Designing a nanobody against a molybdopterin synthase sulfur carrier subunit

The surface this nanobody covers is made of a helix, a nearby strand and the loops beside them. It belongs to the molybdopterin synthase sulfur carrier subunit from Pucciniales, the rust fungi. Every structure and binding effect described here is computed, and none has been measured.

Target sequence: MASDSLVTILLFASARSSVPGEPTSIKLQLPNVTPQSLISVRMVREALEGHARVSGWNTFPDILRRSAFAVDDQMIPIDQEAHAKVELENVLAVIPPVSGG

Starting nanobody: QVQLQESGGGLVQAGGSLRLSCAASGYTFGIYAMGWYRQAPGKEREFVAAIFWRGITNYADSVKGRFTISRDNAKNTVYLQMNSLKPEDTAVYYCAAFYGSSSDRDYWGQGTQVTVSS

Folding the sequences together gives this model.
């Protein structure tokens, strides 16, 4: 049952700098997802939260909580994430808020 | 439920190497990731390394370049190769298996002692 589903996540600004090694992108394993699964941005957010937890990233979760996602360069409002469909070939990005909030 | 059996701990001189093993048995279908955490006396448990089922690996900064996590698919076993060991690596090392993003599906081994003498 381990999924073959990997999604590419781009990291920018404080989202990138909060991850050990400051990678520009990561591959995210989506748990319990088959090729026929319907995937939402909300599900990707939740999977990324788990990935950070398993990996011991201490700073990134707070940054992620305040960040929005973009899917293939289209910004997804946080309140629309449950309805925003993701295909496995999409590239998502974590877009943190502008500093000073 | 899964059973995790750790081995390979012991006493080693600084600069030396040690290889920890964690064999998973029982219900191993659906394991999302496996990893190693450690706890030194008087300190909180800390992340060491993780390997996701599809091969992605992550390391704590303090061990990166010295430790390598790997997996043997045929044996459902995860290894931690620890090189260039330092006294600050002394800890009880715990194997963990994760079935998803939520912590309520985590399983832990009983731990194995690693002691690095100066």
């Amino acid at each position: 049952m381990a999924s073959d589903s990997l999604v590419t996540i781009l990291l920018f600004a404080s989202a990138r700098s909060s991850v050990p090694g400051e990678p520009t992108s990561i591959k995210l394993q989506l748990p319990n997802v088959t090729p026929q699964s319907l995937i939402s941005v909300r599900m990707v957010r939740e999977a990324l939260e788990g990935h950070a937890r398993v990996s011991g990233w201490n700073t990134f979760p707070d940054i992620l909580r305040r960040s929005a996602f973009a899917v293939d360069d289209q910004m997804i409002p946080i309140d629309q994430e449950a309805h925003a469909k993701v295909e496995l070939e999409n590239v998502l990005a974590v877009i943190p808020p502008v500093s000073g909030g | 439920q899964v059973q995790l059996q750790e081995s390979g701990g012991g006493l080693v001189q600084a600069g030396g190497s040690l290889r920890l093993s964690c064999a998973a048995s029982g219900y191993t279908f659906g394991i999302y990731a496996m990893g190693w955490y450690r706890q030194a006396p008087g300190k909180e448990r800390e992340f060491v390394a993780a390997i996701f089922w599809r091969g992605i690996t992550n390391y704590a900064d303090s061990v990166k370049g010295r430790f390598t996590i790997s997996r043997d698919n045929a044996k459902n076993t995860v290894y931690l190769q620890m090189n260039s060991l330092k006294p600050e690596d002394t800890a009880v090392y715990y194997c963990a298996a994760f079935y998803g993003s939520s912590s309520d599906r985590d399983y832990w081994g009983q731990g194995t002692q690693v002691t690095v003498s100066s």

Residues are numbered sequentially along each chain, without an antibody numbering scheme. Each variant carries one or two replacements in the nanobody and is compared with the parent, the best design up to that point.

1. Does predicted binding rise after I56S in CDR2? Result: No, it falls sharply. The parent's I56 rests against K27 on the target strand, and the variant has no reliable placement. Small, polar serine probably cannot cover the hydrocarbon stem of that lysine as isoleucine does.

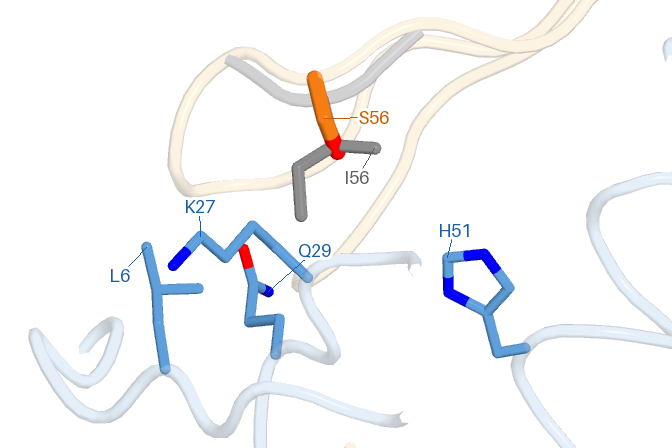
I56S overlaid on the parent's pose near target K27 and Q29, with the old side chain gray, the new one orange and target residues blue. Each close-up shows one of several predicted models, with close polar atoms joined by dashes; the description keeps to bonds found in a majority of the models.

2. Would you expect F52Q in CDR2 to loosen the binder's hold? Result: Yes, the modelled hold loosens greatly. F52 lies against H51 and V54 of the target helix, whereas the glutamine variant finds no dependable pose. A flexible amide seems a poor substitute for a flat, nonpolar ring here.

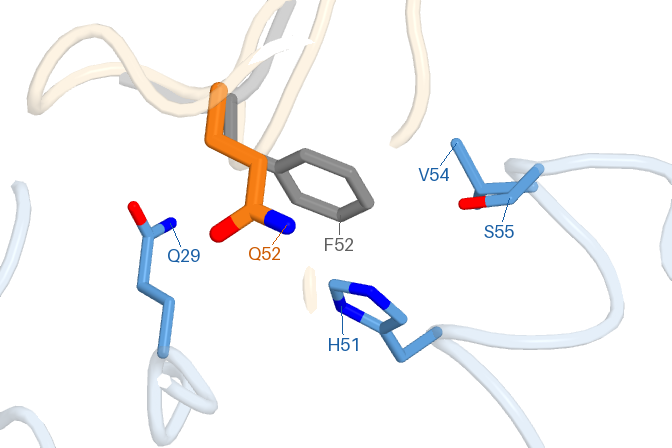
F52Q overlaid on the parent's pose beside target H51 and V54.

3. Does Y99R in CDR3 impair binding? Result: Yes, predicted binding is impaired. Y99 has no steady contact with the target, yet the variant's placement becomes uncertain. The contacts do not explain this, though the tyrosine may support its own loop.

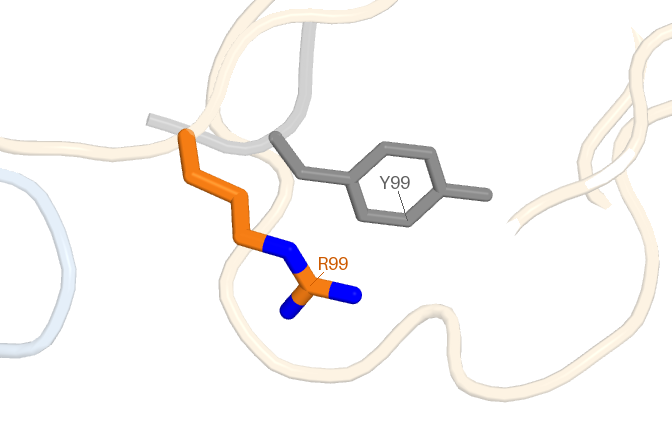
Y99R, with no target residue near enough to draw.

4. What is your call on R54P in CDR2 with D106N in CDR3: keep, cut or indifferent? Result: Cut; computed binding is far worse. The parent's R54 touches target L6 and Q29 and hydrogen-bonds to Q29 through its backbone, while D106 forms a salt bridge with target R53. The variant has no convincing pose. Proline constrains the backbone and asparagine removes the charge, so either could be responsible.

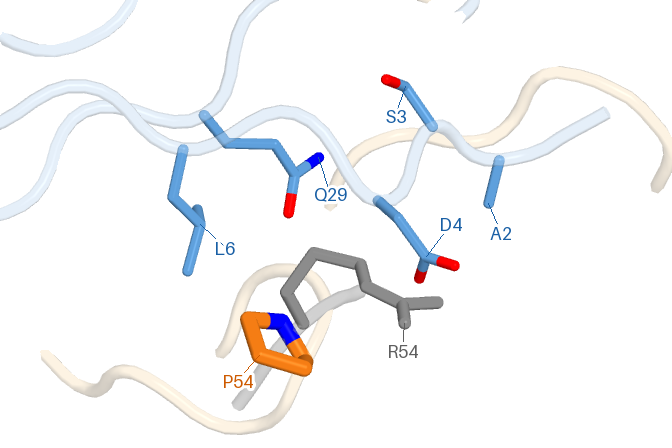
R54P overlaid on the parent's pose near target L6 and Q29.

5. Can you say whether Y32W in CDR1 raises binding? Result: It does in the prediction, and this variant becomes the parent. Like tyrosine, W32 touches target Q29 and P31 and hydrogen-bonds to the Q29 backbone, but it also reaches G50 and H51. The larger ring probably helps by spanning strand and helix. The bond from residue 32's own backbone to Q29 disappears, as does one from binder Y37 to the target R53 backbone, while binder S101 gains one to the target E46 backbone.

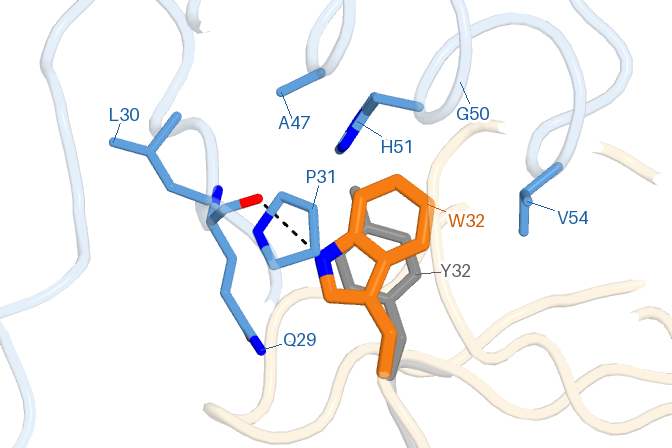
Y32W among target Q29, P31, G50 and H51.

6. Does binding rise after I56Q together with F98L in CDR3? Result: No, it is predicted to fall steeply. In the parent, I56 meets target K27 and F98 meets target V54; the variant cannot be placed with confidence. One nonpolar contact turns polar and the other loses its ring, and their effects cannot be separated.

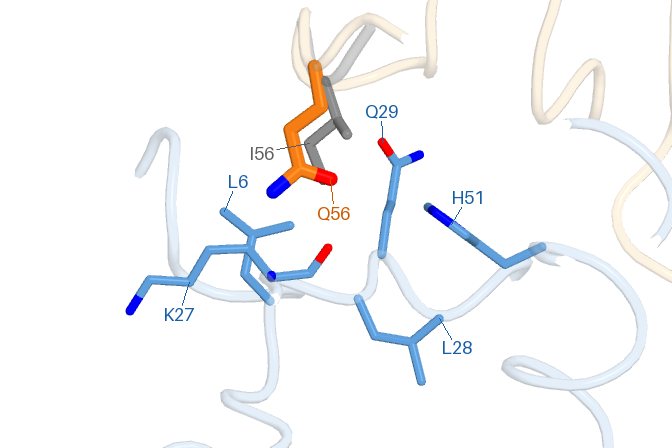
I56Q overlaid on the parent's pose near target L6, K27 and L28.

7. Would you expect F52S to loosen the hold? Result: Yes, the predicted hold is much looser. No trustworthy pose takes the place of the one with F52 on target H51 and V54. Serine would presumably leave most of that patch uncovered.

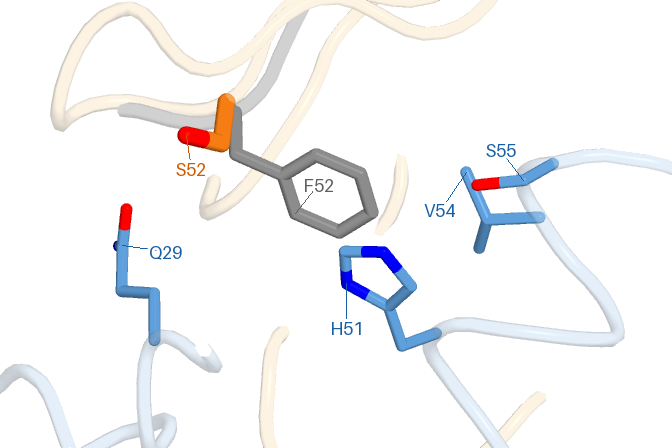
F52S overlaid on the parent's pose beside target H51 and V54.

8. Does R54G impair binding? Result: No, modelled binding improves, and this variant is the new parent. Before the replacement, R54 has a salt bridge to target D4, a hydrogen bond to S5 and contact with L6 and Q29. Glycine retains only the backbone bond to Q29. Binder W32 also loses its packing on Q29 and W53 its backbone bond there, while S101 gains packing on target E46. These mostly lost contacts do not explain the gain, and they show that a modelled salt bridge need not be an asset.

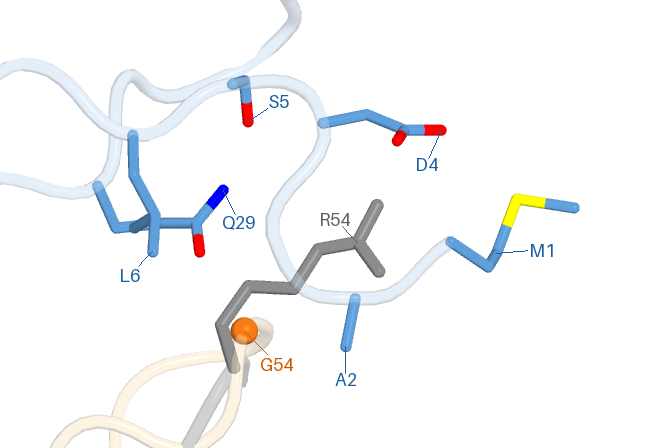
R54G near target D4, S5, L6 and Q29.

9. Keep, cut or indifferent: what is your call on W32T with F98E? Result: Cut; predicted binding is much worse. The parent's W32 covers target P31, G50 and H51, and F98 sits on target V54. Without the two rings, the pose is unresolved. Threonine is likely too short to span its site, and glutamate brings charge beside a valine, but neither replacement is tested alone.

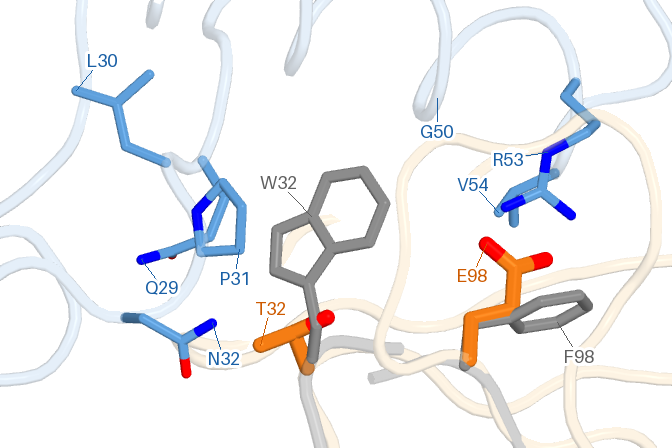
W32T and F98E overlaid on the parent's pose near target P31, G50 and V54.

10. Does W53V in CDR2 raise binding? Result: It doesn't; computed binding is about level, and the parent stays. W53 only grazes target Q29, while valine settles against A2 and Q29. The large ring appears to contribute little at this edge.

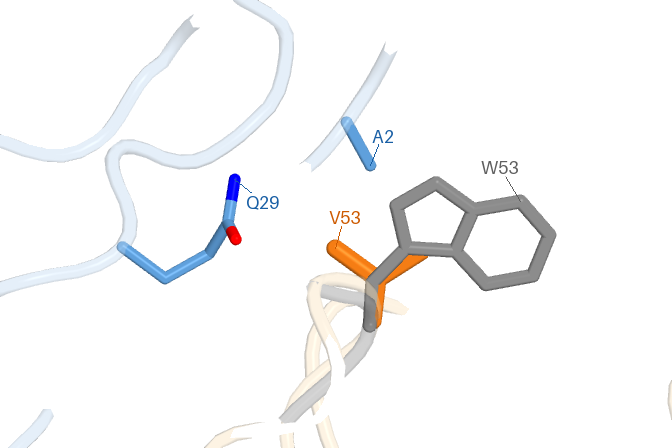
W53V beside target A2 and Q29.

11. Does binding rise after G54I? Result: No, the prediction stays roughly flat, so glycine remains. Isoleucine preserves the backbone bond to target Q29 and adds contact with L6 and Q29, and binder W32 regains its packing on Q29. There is evidently room for a side chain, so bulk alone is unlikely to have been arginine's drawback.

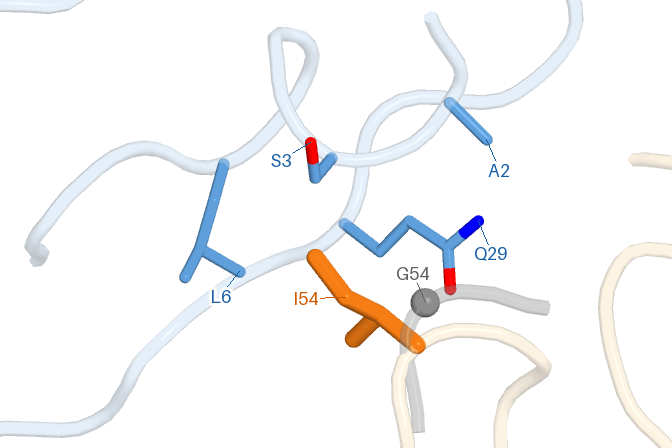
G54I near target L6 and Q29.

12. Would you expect I56S to loosen the hold of the present parent, which carries W32 and G54? Result: Yes, the modelled hold loosens. I56 here lies across target L6, K27 and L28, whereas serine makes no lasting contact, and binder W32 slips off target H51. The penalty is milder than in variant 1, but again suggests that the strand favors a nonpolar partner.

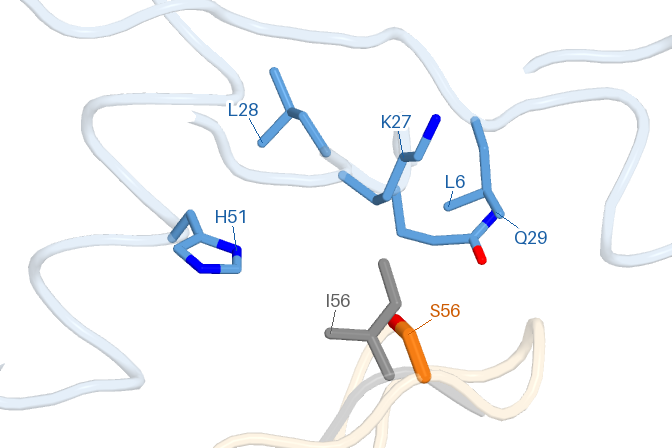
I56S near target L6, K27 and L28.

13. Does Y99K with S101G, both in CDR3, impair binding? Result: Yes, predicted binding drops. Y99 brushes target P31 and N32, and lysine brushes only N32. Glycine keeps residue 101's backbone bond to target R53 but gives up serine's packing on E46 and its bonds to the E46 and A47 backbones. The missing hydroxyl is a plausible cause, although the lysine may share the blame.

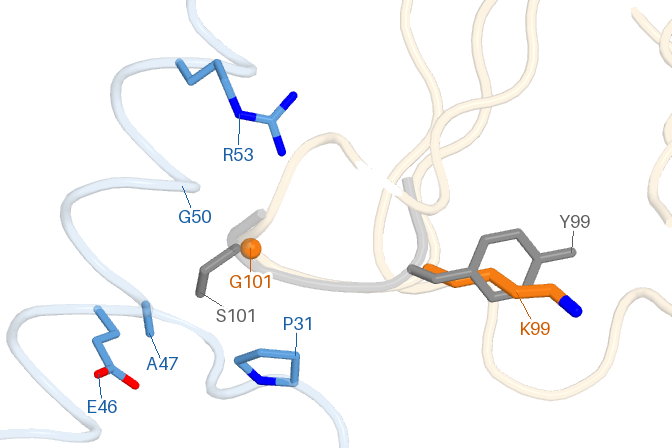
S101G and Y99K near target P31, E46, A47 and R53.

14. What is your call on F52K? Result: Cut; computed binding worsens greatly. F52 in this parent touches target Q29, H51 and V54, and the lysine variant has no credible pose. Burying a charge where the ring sat would probably be costly.

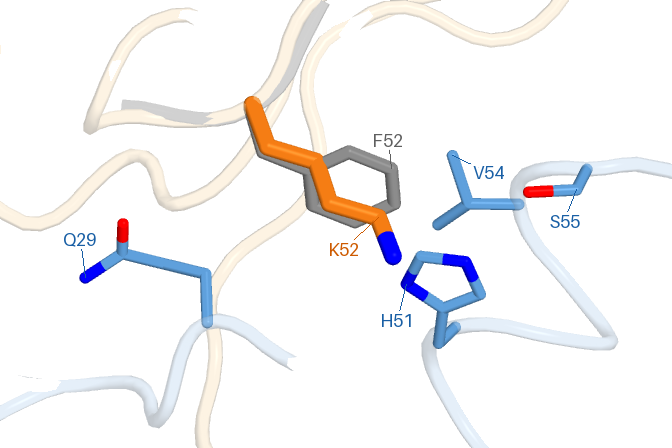
F52K overlaid on the parent's pose beside target Q29, H51 and V54.

15. Can you say whether F98H with R105L, both in CDR3, raises binding? Result: It does in the model, and both replacements pass into the new parent. H98 sits on target V54 as phenylalanine did, neither residue at 105 holds a steady target contact, and binder S101 loses its packing on target E46. The contacts offer no explanation, and neither replacement can be credited alone.

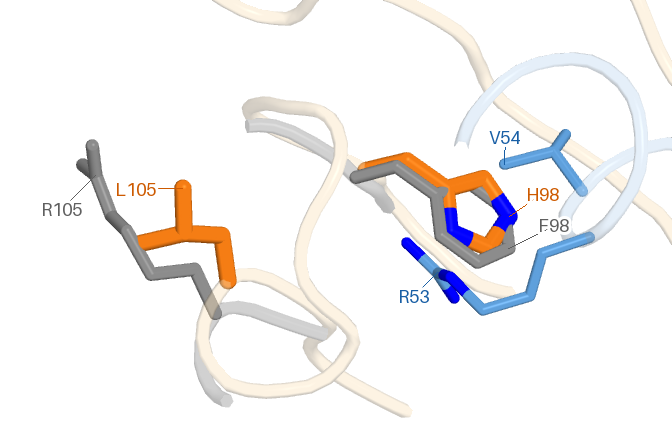
F98H and R105L, with target R53 and V54.

16. Does binding rise after S101Y? Result: No, it is predicted to fall. Tyrosine leans on target E46 and keeps the backbone bond to R53, but loses serine's hydrogen bond to the E46 backbone. Glycine lacks that bond too, which suggests that a hydroxyl held close to the loop matters more than added surface.

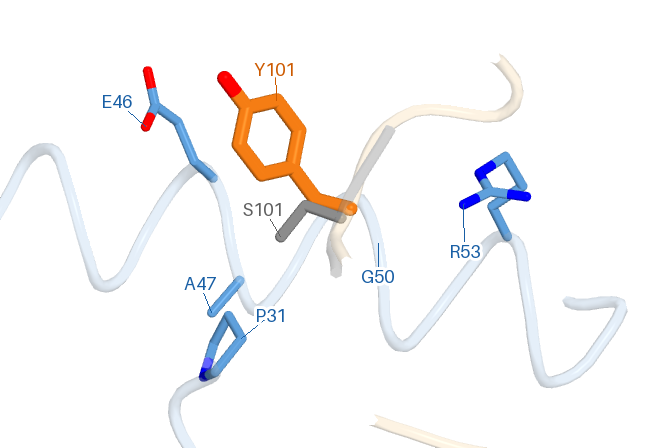
S101Y near target E46, A47 and R53.

17. Would you expect F52L to loosen the hold? Result: Yes, the predicted hold weakens greatly. The parent's ring covers target H51 and V54, but the leucine variant has no secure placement. Since leucine is also nonpolar, the ring's flat shape or size probably matters as well.

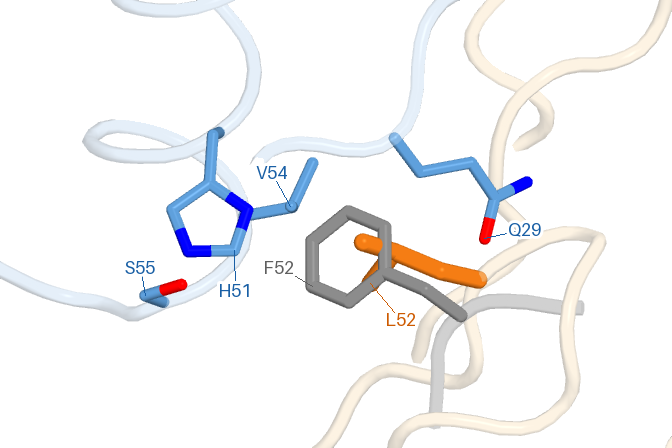
F52L overlaid on the parent's pose beside target H51 and V54.

The best design overall is variant 15, carrying Y32W, R54G, F98H and R105L. Its predicted binding is far better than that of the starting nanobody, and its interface is modelled with confidence.

Final nanobody: QVQLQESGGGLVQAGGSLRLSCAASGYTFGIWAMGWYRQAPGKEREFVAAIFWGGITNYADSVKGRFTISRDNAKNTVYLQMNSLKPEDTAVYYCAAHYGSSSDLDYWGQGTQVTVSS

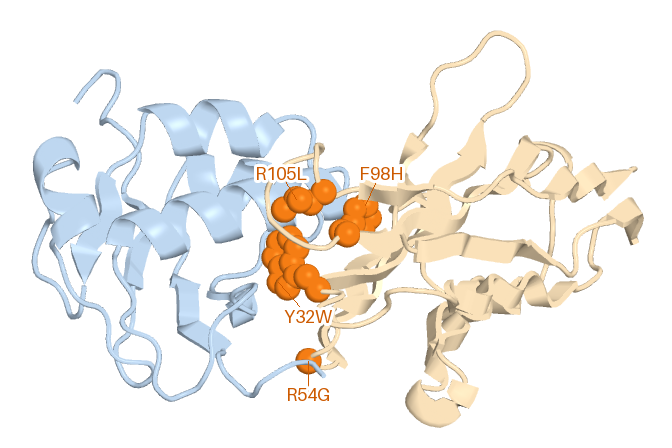
The final complex, with the target pale blue, the binder pale orange and side chains that differ from the start as orange spheres.

What does this target want from a binder? The predictions favor rings around its helix: tryptophan at binder position 32, reaching from target Q29 and P31 to G50 and H51, and phenylalanine at 52, over target H51 and V54. Histidine at 98 also meets V54, though it is favored only in combination with L105. Along the target strand, they favor nonpolar isoleucine at 56 against K27 and a backbone bond from position 54 to Q29. Glycine and isoleucine serve about equally at 54, as do tryptophan and valine at 53.

In CDR3, the models favor serine at 101 for its bond to the target E46 backbone. Target R53 is held by the backbone of binder residues 100 to 102, contact with S103 and a salt bridge from D106. Binder Y37, F47 and N58 complete the interface around target H51 and V54 to G56, although their importance is untested.

The predictions argue against glutamine, serine, lysine or leucine at 52, serine at 56, arginine at 54 or 99, and tyrosine at 101. They also disfavor the pairs R54P with D106N, I56Q with F98L, W32T with F98E, and Y99K with S101G.